Recognition of a bacterial histidine kinase by a nanobody

An aspartate next to a proline, in a loop between two strands, marks this site on a histidine kinase from Pseudomonadota. The sequence shown may be a single domain of the protein.

Target: MNVFYLFFGDFIARKVRANVEQTRIQACFDYDSIHVCIYYLVENAAKYTRSNSDFSVSVSQSPDGLVDIRFVMESLAVKPEEQDLIFEEGFSGSNAIDAKLNGAGLGLYLARSMARINYGNLNVLAGPPFRYSQYARNTFVLTLPGK

Starting nanobody: QVQLVESGGGLVQAGGSLRLSCAASGRTSSINRMGWFRQAQGKEREFVATILFSGDITYYTNSVKGRFTISRDDATNTVYLQMNSLKPEDTAIYYCAAVALDSPSGGGGGKIYDYWGQGTQVTVSS

Co-folded model of the target and the binder:
Amino acid sequence: MNVFYLFFGDFIARKVRANVEQTRIQACFDYDSIHVCIYYLVENAAKYTRSNSDFSVSVSQSPDGLVDIRFVMESLAVKPEEQDLIFEEGFSGSNAIDAKLNGAGLGLYLARSMARINYGNLNVLAGPPFRYSQYARNTFVLTLPGK
Amino acid sequence: QVQLVESGGGLVQAGGSLRLSCAASGRTSSINRMGWFRQAQGKEREFVATILFSGDITYYTNSVKGRFTISRDDATNTVYLQMNSLKPEDTAIYYCAAVALDSPSGGGGGKIYDYWGQGTQVTVSS
Repeated sequence: MNVFYLFFGDFIARKVRANVEQTRIQACFDYDSIHVCIYYLVENAAKYTRSNSDFSVSVSQSPDGLVDIRFVMESLAVKPEEQDLIFEEGFSGSNAIDAKLNGAGLGLYLARSMARINYGNLNVLAGPPFRYSQYARNTFVLTLPGK
Repeated sequence: QVQLVESGGGLVQAGGSLRLSCAASGRTSSINRMGWFRQAQGKEREFVATILFSGDITYYTNSVKGRFTISRDDATNTVYLQMNSLKPEDTAIYYCAAVALDSPSGGGGGKIYDYWGQGTQVTVSS
């Protein structure tokens, strides 16, 4: 995954260990737009991932033929009511604003937009905050049609 | 921790219509995808239709495209399968299934439908 190479310095500086699963699972997508999707998703991860933590990418195919690409990380908690809102144009999560890490709110919007033009979607599974922490286990799921 | 109950099956003549319902109960807040599968006698269970909850994005197996429509009611966690122009080949037990993303069992392989209903029979006579 060449996109991780662009953000490798940020992961090393935070002691984040990236693990990317190799797979033969095939999905139907336009390369350029899915590359943009993944670029903004990984940029988001590089910004919000907890220092000294793991970041992992795995791929699965379910009985409906859909392919899920899961990006699992320890990152700033996403409030349950914000799970869909963080993909809206211009929206920043309240915890990101409180930590003064928010940008223009466009990256996840663009990422989901690129997934959707590929007949897929991008979602987040926000875990509960770790005890005494602003961080949680968050899973971003990129869903694409399988081959 | 999630229960799925199908209803709406029955006997119908070819060319007719049926509407299947699947009500989800229990810990439903983590359900993000529901679908319909079917199994004809002597055959393997096959995918029919699925809906992603965010954006209501739908997918269908080729043999039902244009005839079947999957939809959901967000307020009630109920998923519907409108089946039109039914053919004898559509005769099967129809199963509702769900993906719950926060369940340890659903997260184990991470990739499969973790919850299944008991099934409802659809019989299409010629």

All structures and outcomes here come from computation, with no experimental measurement. Numbering runs sequentially along each chain and follows no antibody scheme.

At the start, that aspartate, target Asp64, meets binder Arg33 in CDR1, Thr50 in CDR2, Tyr113 in CDR3 and the framework residues Phe37 and Phe47. CDR2 also reaches the target strand bearing Asn121 and Asn123. Each trial is compared with the parent sequence, the best design up to that point.

1. The predicted effect of R33D/T50N on binding is severely detrimental. In the parent sequence, Arg33 forms salt bridges with target Asp64 and Asp68 and lies against Leu66, while binder Thr50 touches Asp64. The variant cannot be placed reliably. A carboxylate facing these aspartates is probably repelled, although T50N may share the blame.

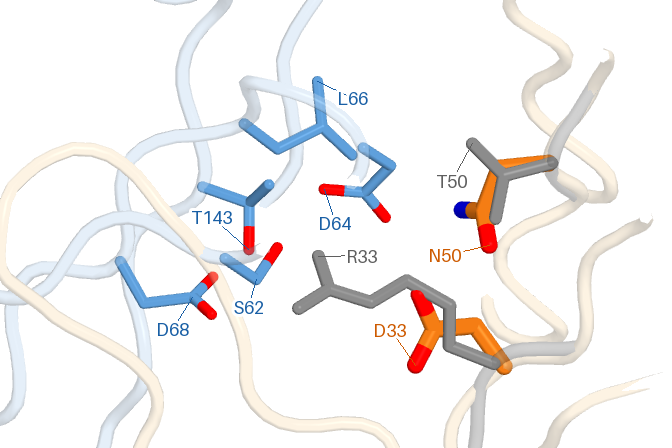
R33D/T50N laid onto the earlier pose, with old side chains gray, new ones orange, and target Ser62, Asp64, Leu66, Asp68 and Thr143 blue. The close-ups each come from a single predicted structure, whose polar contacts are dashed; the text follows the consensus of the predictions, so the two can differ.

2. The R33N/Y113K variant's predicted affinity for the target decreases sharply. It gives up both the Arg33 salt bridges and the hydrogen bond from binder Tyr113 to target Asp64, and no dependable complex emerges. A lysine in CDR3 apparently cannot replace the charge removed from CDR1.

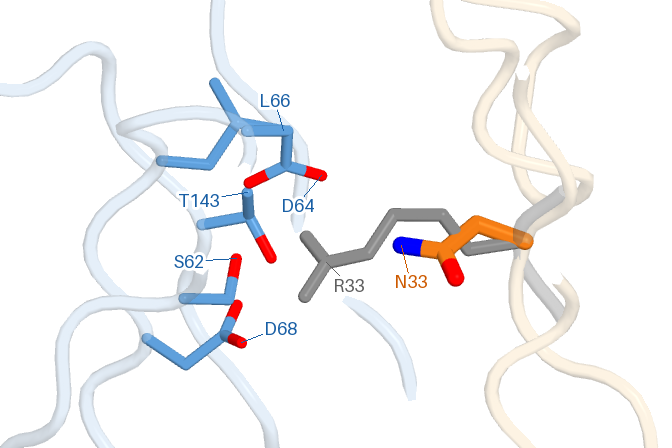
R33N laid onto the earlier pose, near target Asp64, Leu66 and Asp68.

3. If F53W is made, the binder is expected to bind the target much better. Neither ring at this CDR2 position keeps a lasting contact with the target, so the benefit seems indirect, perhaps through a shift in the loops. In CDR1, Ser30 now meets target Leu125, and Asn32 gains hydrogen bonds to target Asp68 and Thr143. Binder Leu52 and Ile57 lose their packing against target Thr143 and Asn121, respectively. F53W is carried forward.

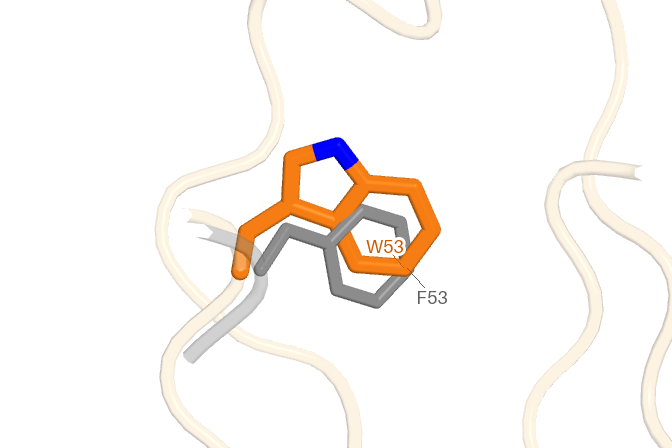
F53W, with no target residue near enough to draw.

4. The N32L/A100L change seems to do nothing to predicted binding. Binder Leu32 trades the hydrogen bonds to target Asp68 and Thr143 for packing against Asn123 and Val141, which may offset the loss. In CDR3, residue 100 bonds to target Arg70 through its backbone, whether it is alanine or leucine. The parent sequence stays.

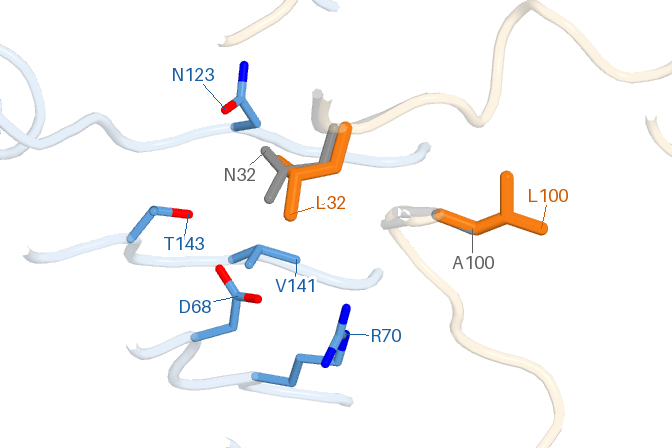
N32L/A100L with target Asp68, Arg70, Asn123, Val141 and Thr143.

5. Modelled binding with R27L holds. Arg27 in CDR1 only grazes target Leu125, and leucine finds no regular partner, which suggests a position at the rim of the interface. The change is not kept.

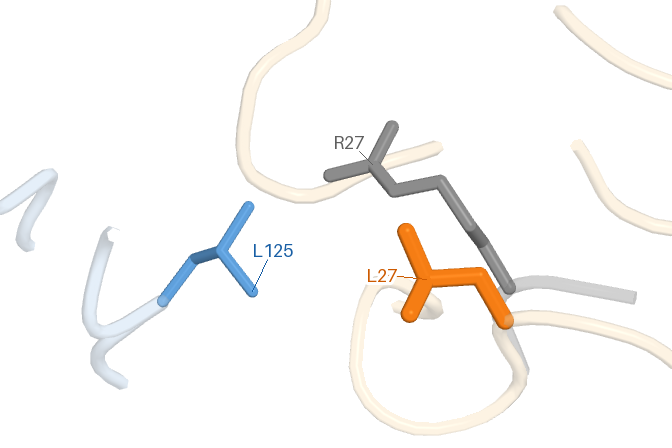
R27L near target Leu125.

6. The computed effect of S103D on binding is neutral. Ser103 in CDR3 brushes target Arg70, but the aspartate forms no salt bridge with it, nor any other stable contact. Having an opposite charge nearby does not guarantee an ion pair. Serine remains.

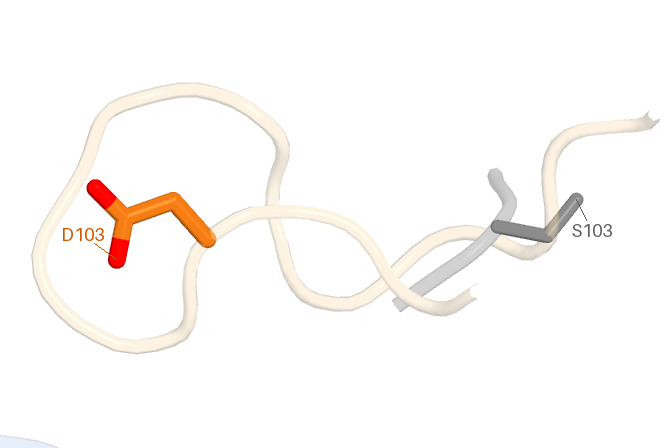
S103D, with the old binder laid onto the new pose and no target residue in drawing range.

7. The S54I/G107S variant's predicted affinity is maintained. Ser54 in CDR2 hydrogen-bonds to target Asn121; isoleucine, lacking a hydroxyl, bonds to it through the backbone and leans on target Asn123. In CDR3, Ser107 loses only the glycine's faint contact with target Glu21 and Val59. Neither change is retained.

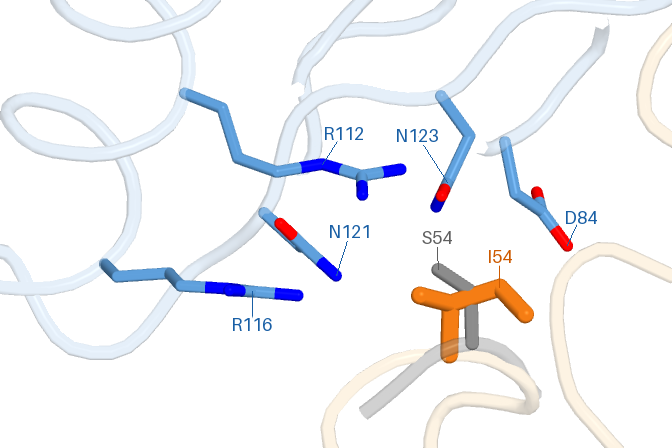
S54I among target Asp84, Arg112, Arg116, Asn121 and Asn123.

8. If L52I is made, the binder is predicted to bind much worse. Leu52 in CDR2 rests on target Gly120, whereas isoleucine lies against target Asn121 and Thr143. Binder Ile57 regains its contact with Asn121, but binder Asn32 loses its hydrogen bond to target Asp68. Branching closer to the backbone may disturb the fit of the neighbouring CDR1, even with no change in size.

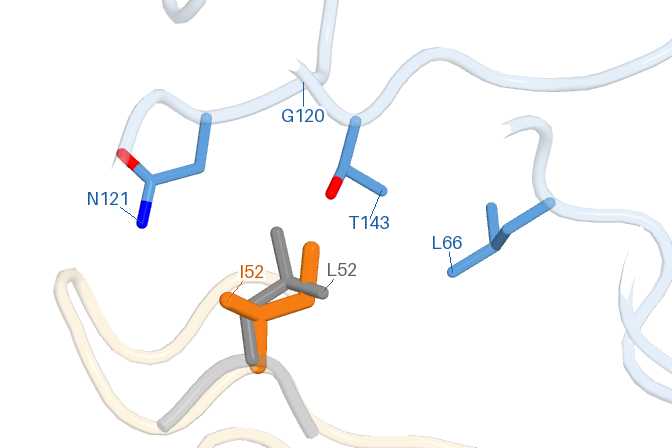
L52I with target Leu66, Gly120, Asn121 and Thr143.

9. The R27Y/S29A change seems to leave computed binding as it is. Binder Tyr27 skims target Leu125 much as arginine does. Also in CDR1, Ala29 lacks the serine's backbone hydrogen bond to target Gln83 and only brushes Gln83 and Leu125, so that bond appears dispensable. The parent sequence is unchanged.

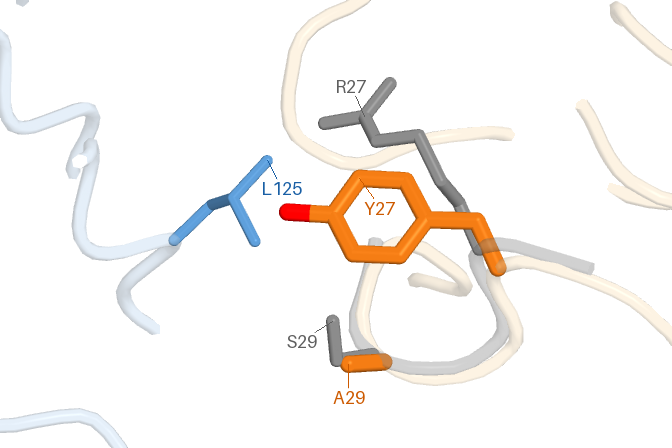
R27Y/S29A near target Leu125.

10. Predicted binding with L52Y/G107L worsens greatly. The variant has no trustworthy placement from which to read new contacts. Tyrosine may be too large for the space that binder Leu52 fills over target Gly120, in keeping with the sensitivity to shape in trial 8, but replacing the flexible Gly107 could also contribute.

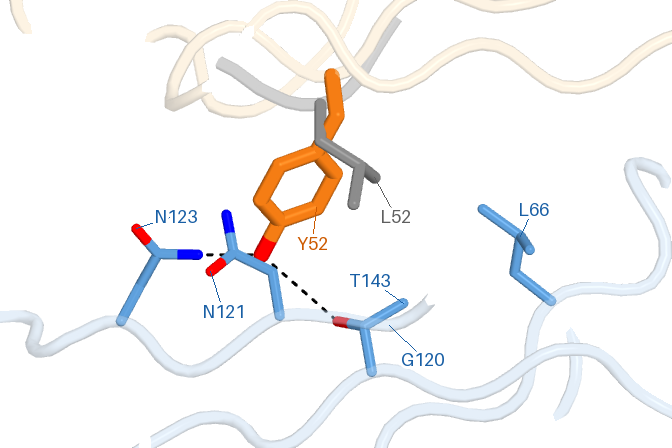
L52Y with target Leu66, Gly120, Asn121, Asn123 and Thr143.

11. The predicted effect of S54N/I112A on binding is favorable. Where Ser54 bonds only to target Asn121, Asn54 touches Asp84, hydrogen-bonds to Asn123 and uses its backbone to bond to Arg116 and Asn121. Nearby, binder Asn32 gains a bond to target Asn123, the Trp53 backbone gains one to Asn121, and binder Leu52 meets target Thr143 again. Residue 112 in CDR3 scarcely reaches target Pro63 before or after. The richer polar network is a plausible cause, since an amide both donates and accepts hydrogen bonds, but neither change is tested alone. Both enter the parent sequence.

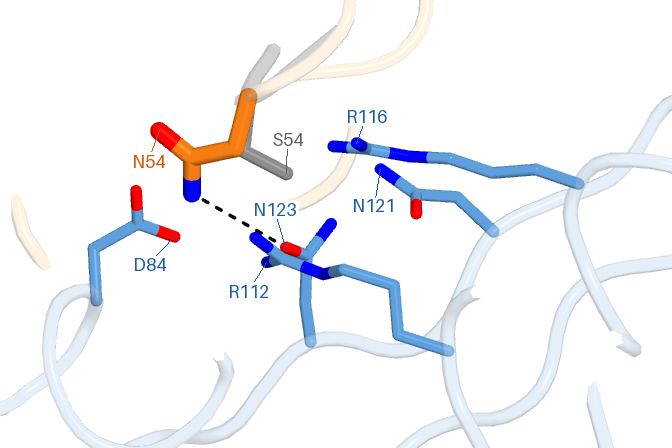
S54N among target Asp84, Arg112, Arg116, Asn121 and Asn123.

12. The N32F variant's modelled affinity decreases steeply. The ring lies against target Asp68, Asn123 and Val141 but cannot reproduce the asparagine's hydrogen bonds to Asp68, Asn123 and Thr143. Binder Ser30 also leaves target Leu125, and the Trp53 backbone loses its bond to target Asn123. Since leucine is tolerated in trial 4, albeit in another background, bulk probably matters in addition to lost polarity.

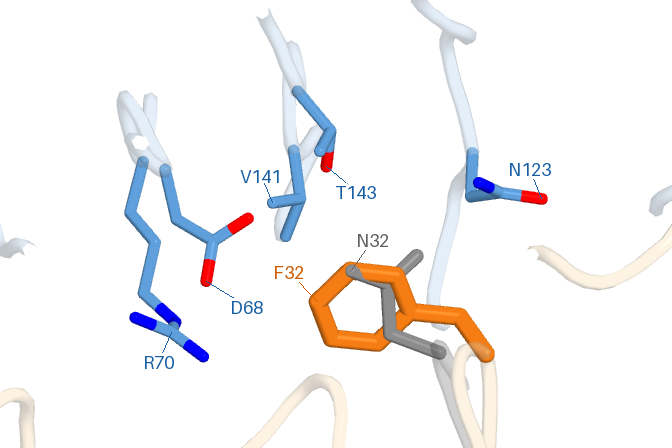
N32F with target Asp68, Arg70, Asn123, Val141 and Thr143.

13. If Y113M is made, the binder is expected to bind about equally well. Tyr113 lies against target Ser62 and Asp64 and hydrogen-bonds to the latter, while methionine covers Pro63 and Asp64. Packing against this loop seems to suffice without the hydroxyl. Tyrosine stays in the parent sequence.

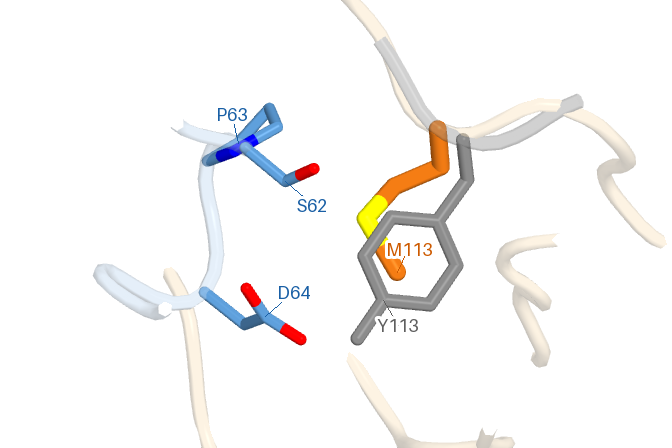
Y113M beside target Ser62, Pro63 and Asp64.

14. The R33H/D102L change seems to hurt predicted binding badly. In the parent sequence, Arg33 bonds to target Ser62 as well as Asp64 and Asp68, and Asp102 in CDR3 touches target Leu125. The variant's position on the target is uncertain. Histidine, shorter and mostly uncharged, is unlikely to bridge the aspartates, though a cost from D102L cannot be excluded.

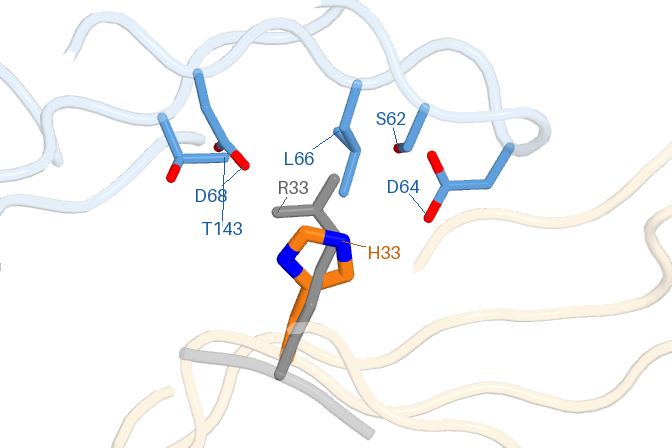
R33H with target Ser62, Asp64, Leu66 and Asp68.

15. Computed binding with S105L holds. Ser105 in CDR3 has only glancing contact with target Ser58, Val59 and Ser60, and leucine settles against none of them. The added hydrophobic surface appears to go unused, and the change is set aside.

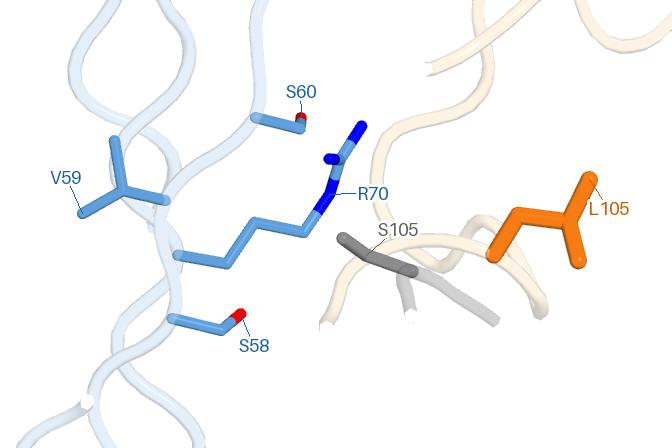
S105L near target Ser58, Val59, Ser60 and Arg70.

16. The predicted effect of D102Y/A112F on binding is detrimental. Binder Tyr102 still rests on target Leu125, and Phe112 hardly engages target Pro63, just like alanine. Binder Leu52 loses target Thr143, while binder Ile57 and Tyr59 gain packing against target Tyr119 and Pro145, respectively. These contacts do not clearly explain the decline.

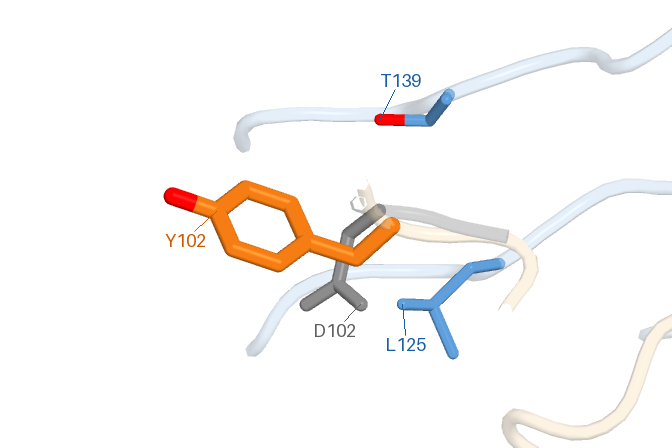
D102Y with target Leu125 and Thr139.

The best design comes from trial 11 and carries F53W/S54N/I112A. It is predicted to bind far better than the starting nanobody, with a confidently modelled interface.

Final nanobody: QVQLVESGGGLVQAGGSLRLSCAASGRTSSINRMGWFRQAQGKEREFVATILWNGDITYYTNSVKGRFTISRDDATNTVYLQMNSLKPEDTAIYYCAAVALDSPSGGGGGKAYDYWGQGTQVTVSS

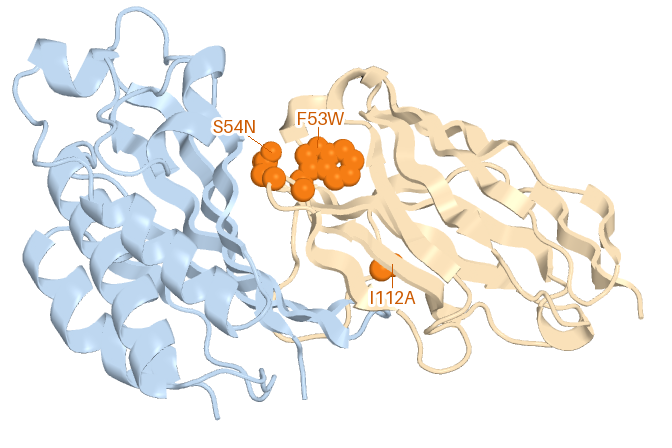
The final complex, with the target pale blue, the binder pale orange and the side chains changed by F53W/S54N/I112A as orange spheres.

Against this target, the predictions favor a long, positive side chain at binder position 33, where arginine spans target Asp64 and Asp68. Beside it they favor compact amides at positions 32 and 54, which join the CDR2 backbone in a hydrogen-bond network across target Asp68, Asn121, Asn123 and Thr143. Leucine suits position 52, over target Gly120, and tryptophan suits position 53, apparently by an indirect route. Binder Phe37, Phe47, Tyr59 and either tyrosine or methionine at 113 enclose the target segment from Ser62 to Leu66. CDR3 adds backbone bonds to target Arg70 and sets its Leu101 against target Leu125 and Val141.

The predictions disfavor every variant that replaces Arg33, Leu52 or Asp102 of the binder, though only L52I among these is tested alone, and they disfavor phenylalanine at position 32. The changes tried at the peripheral binder positions 27, 29, 103 and 105 offer no expected gain.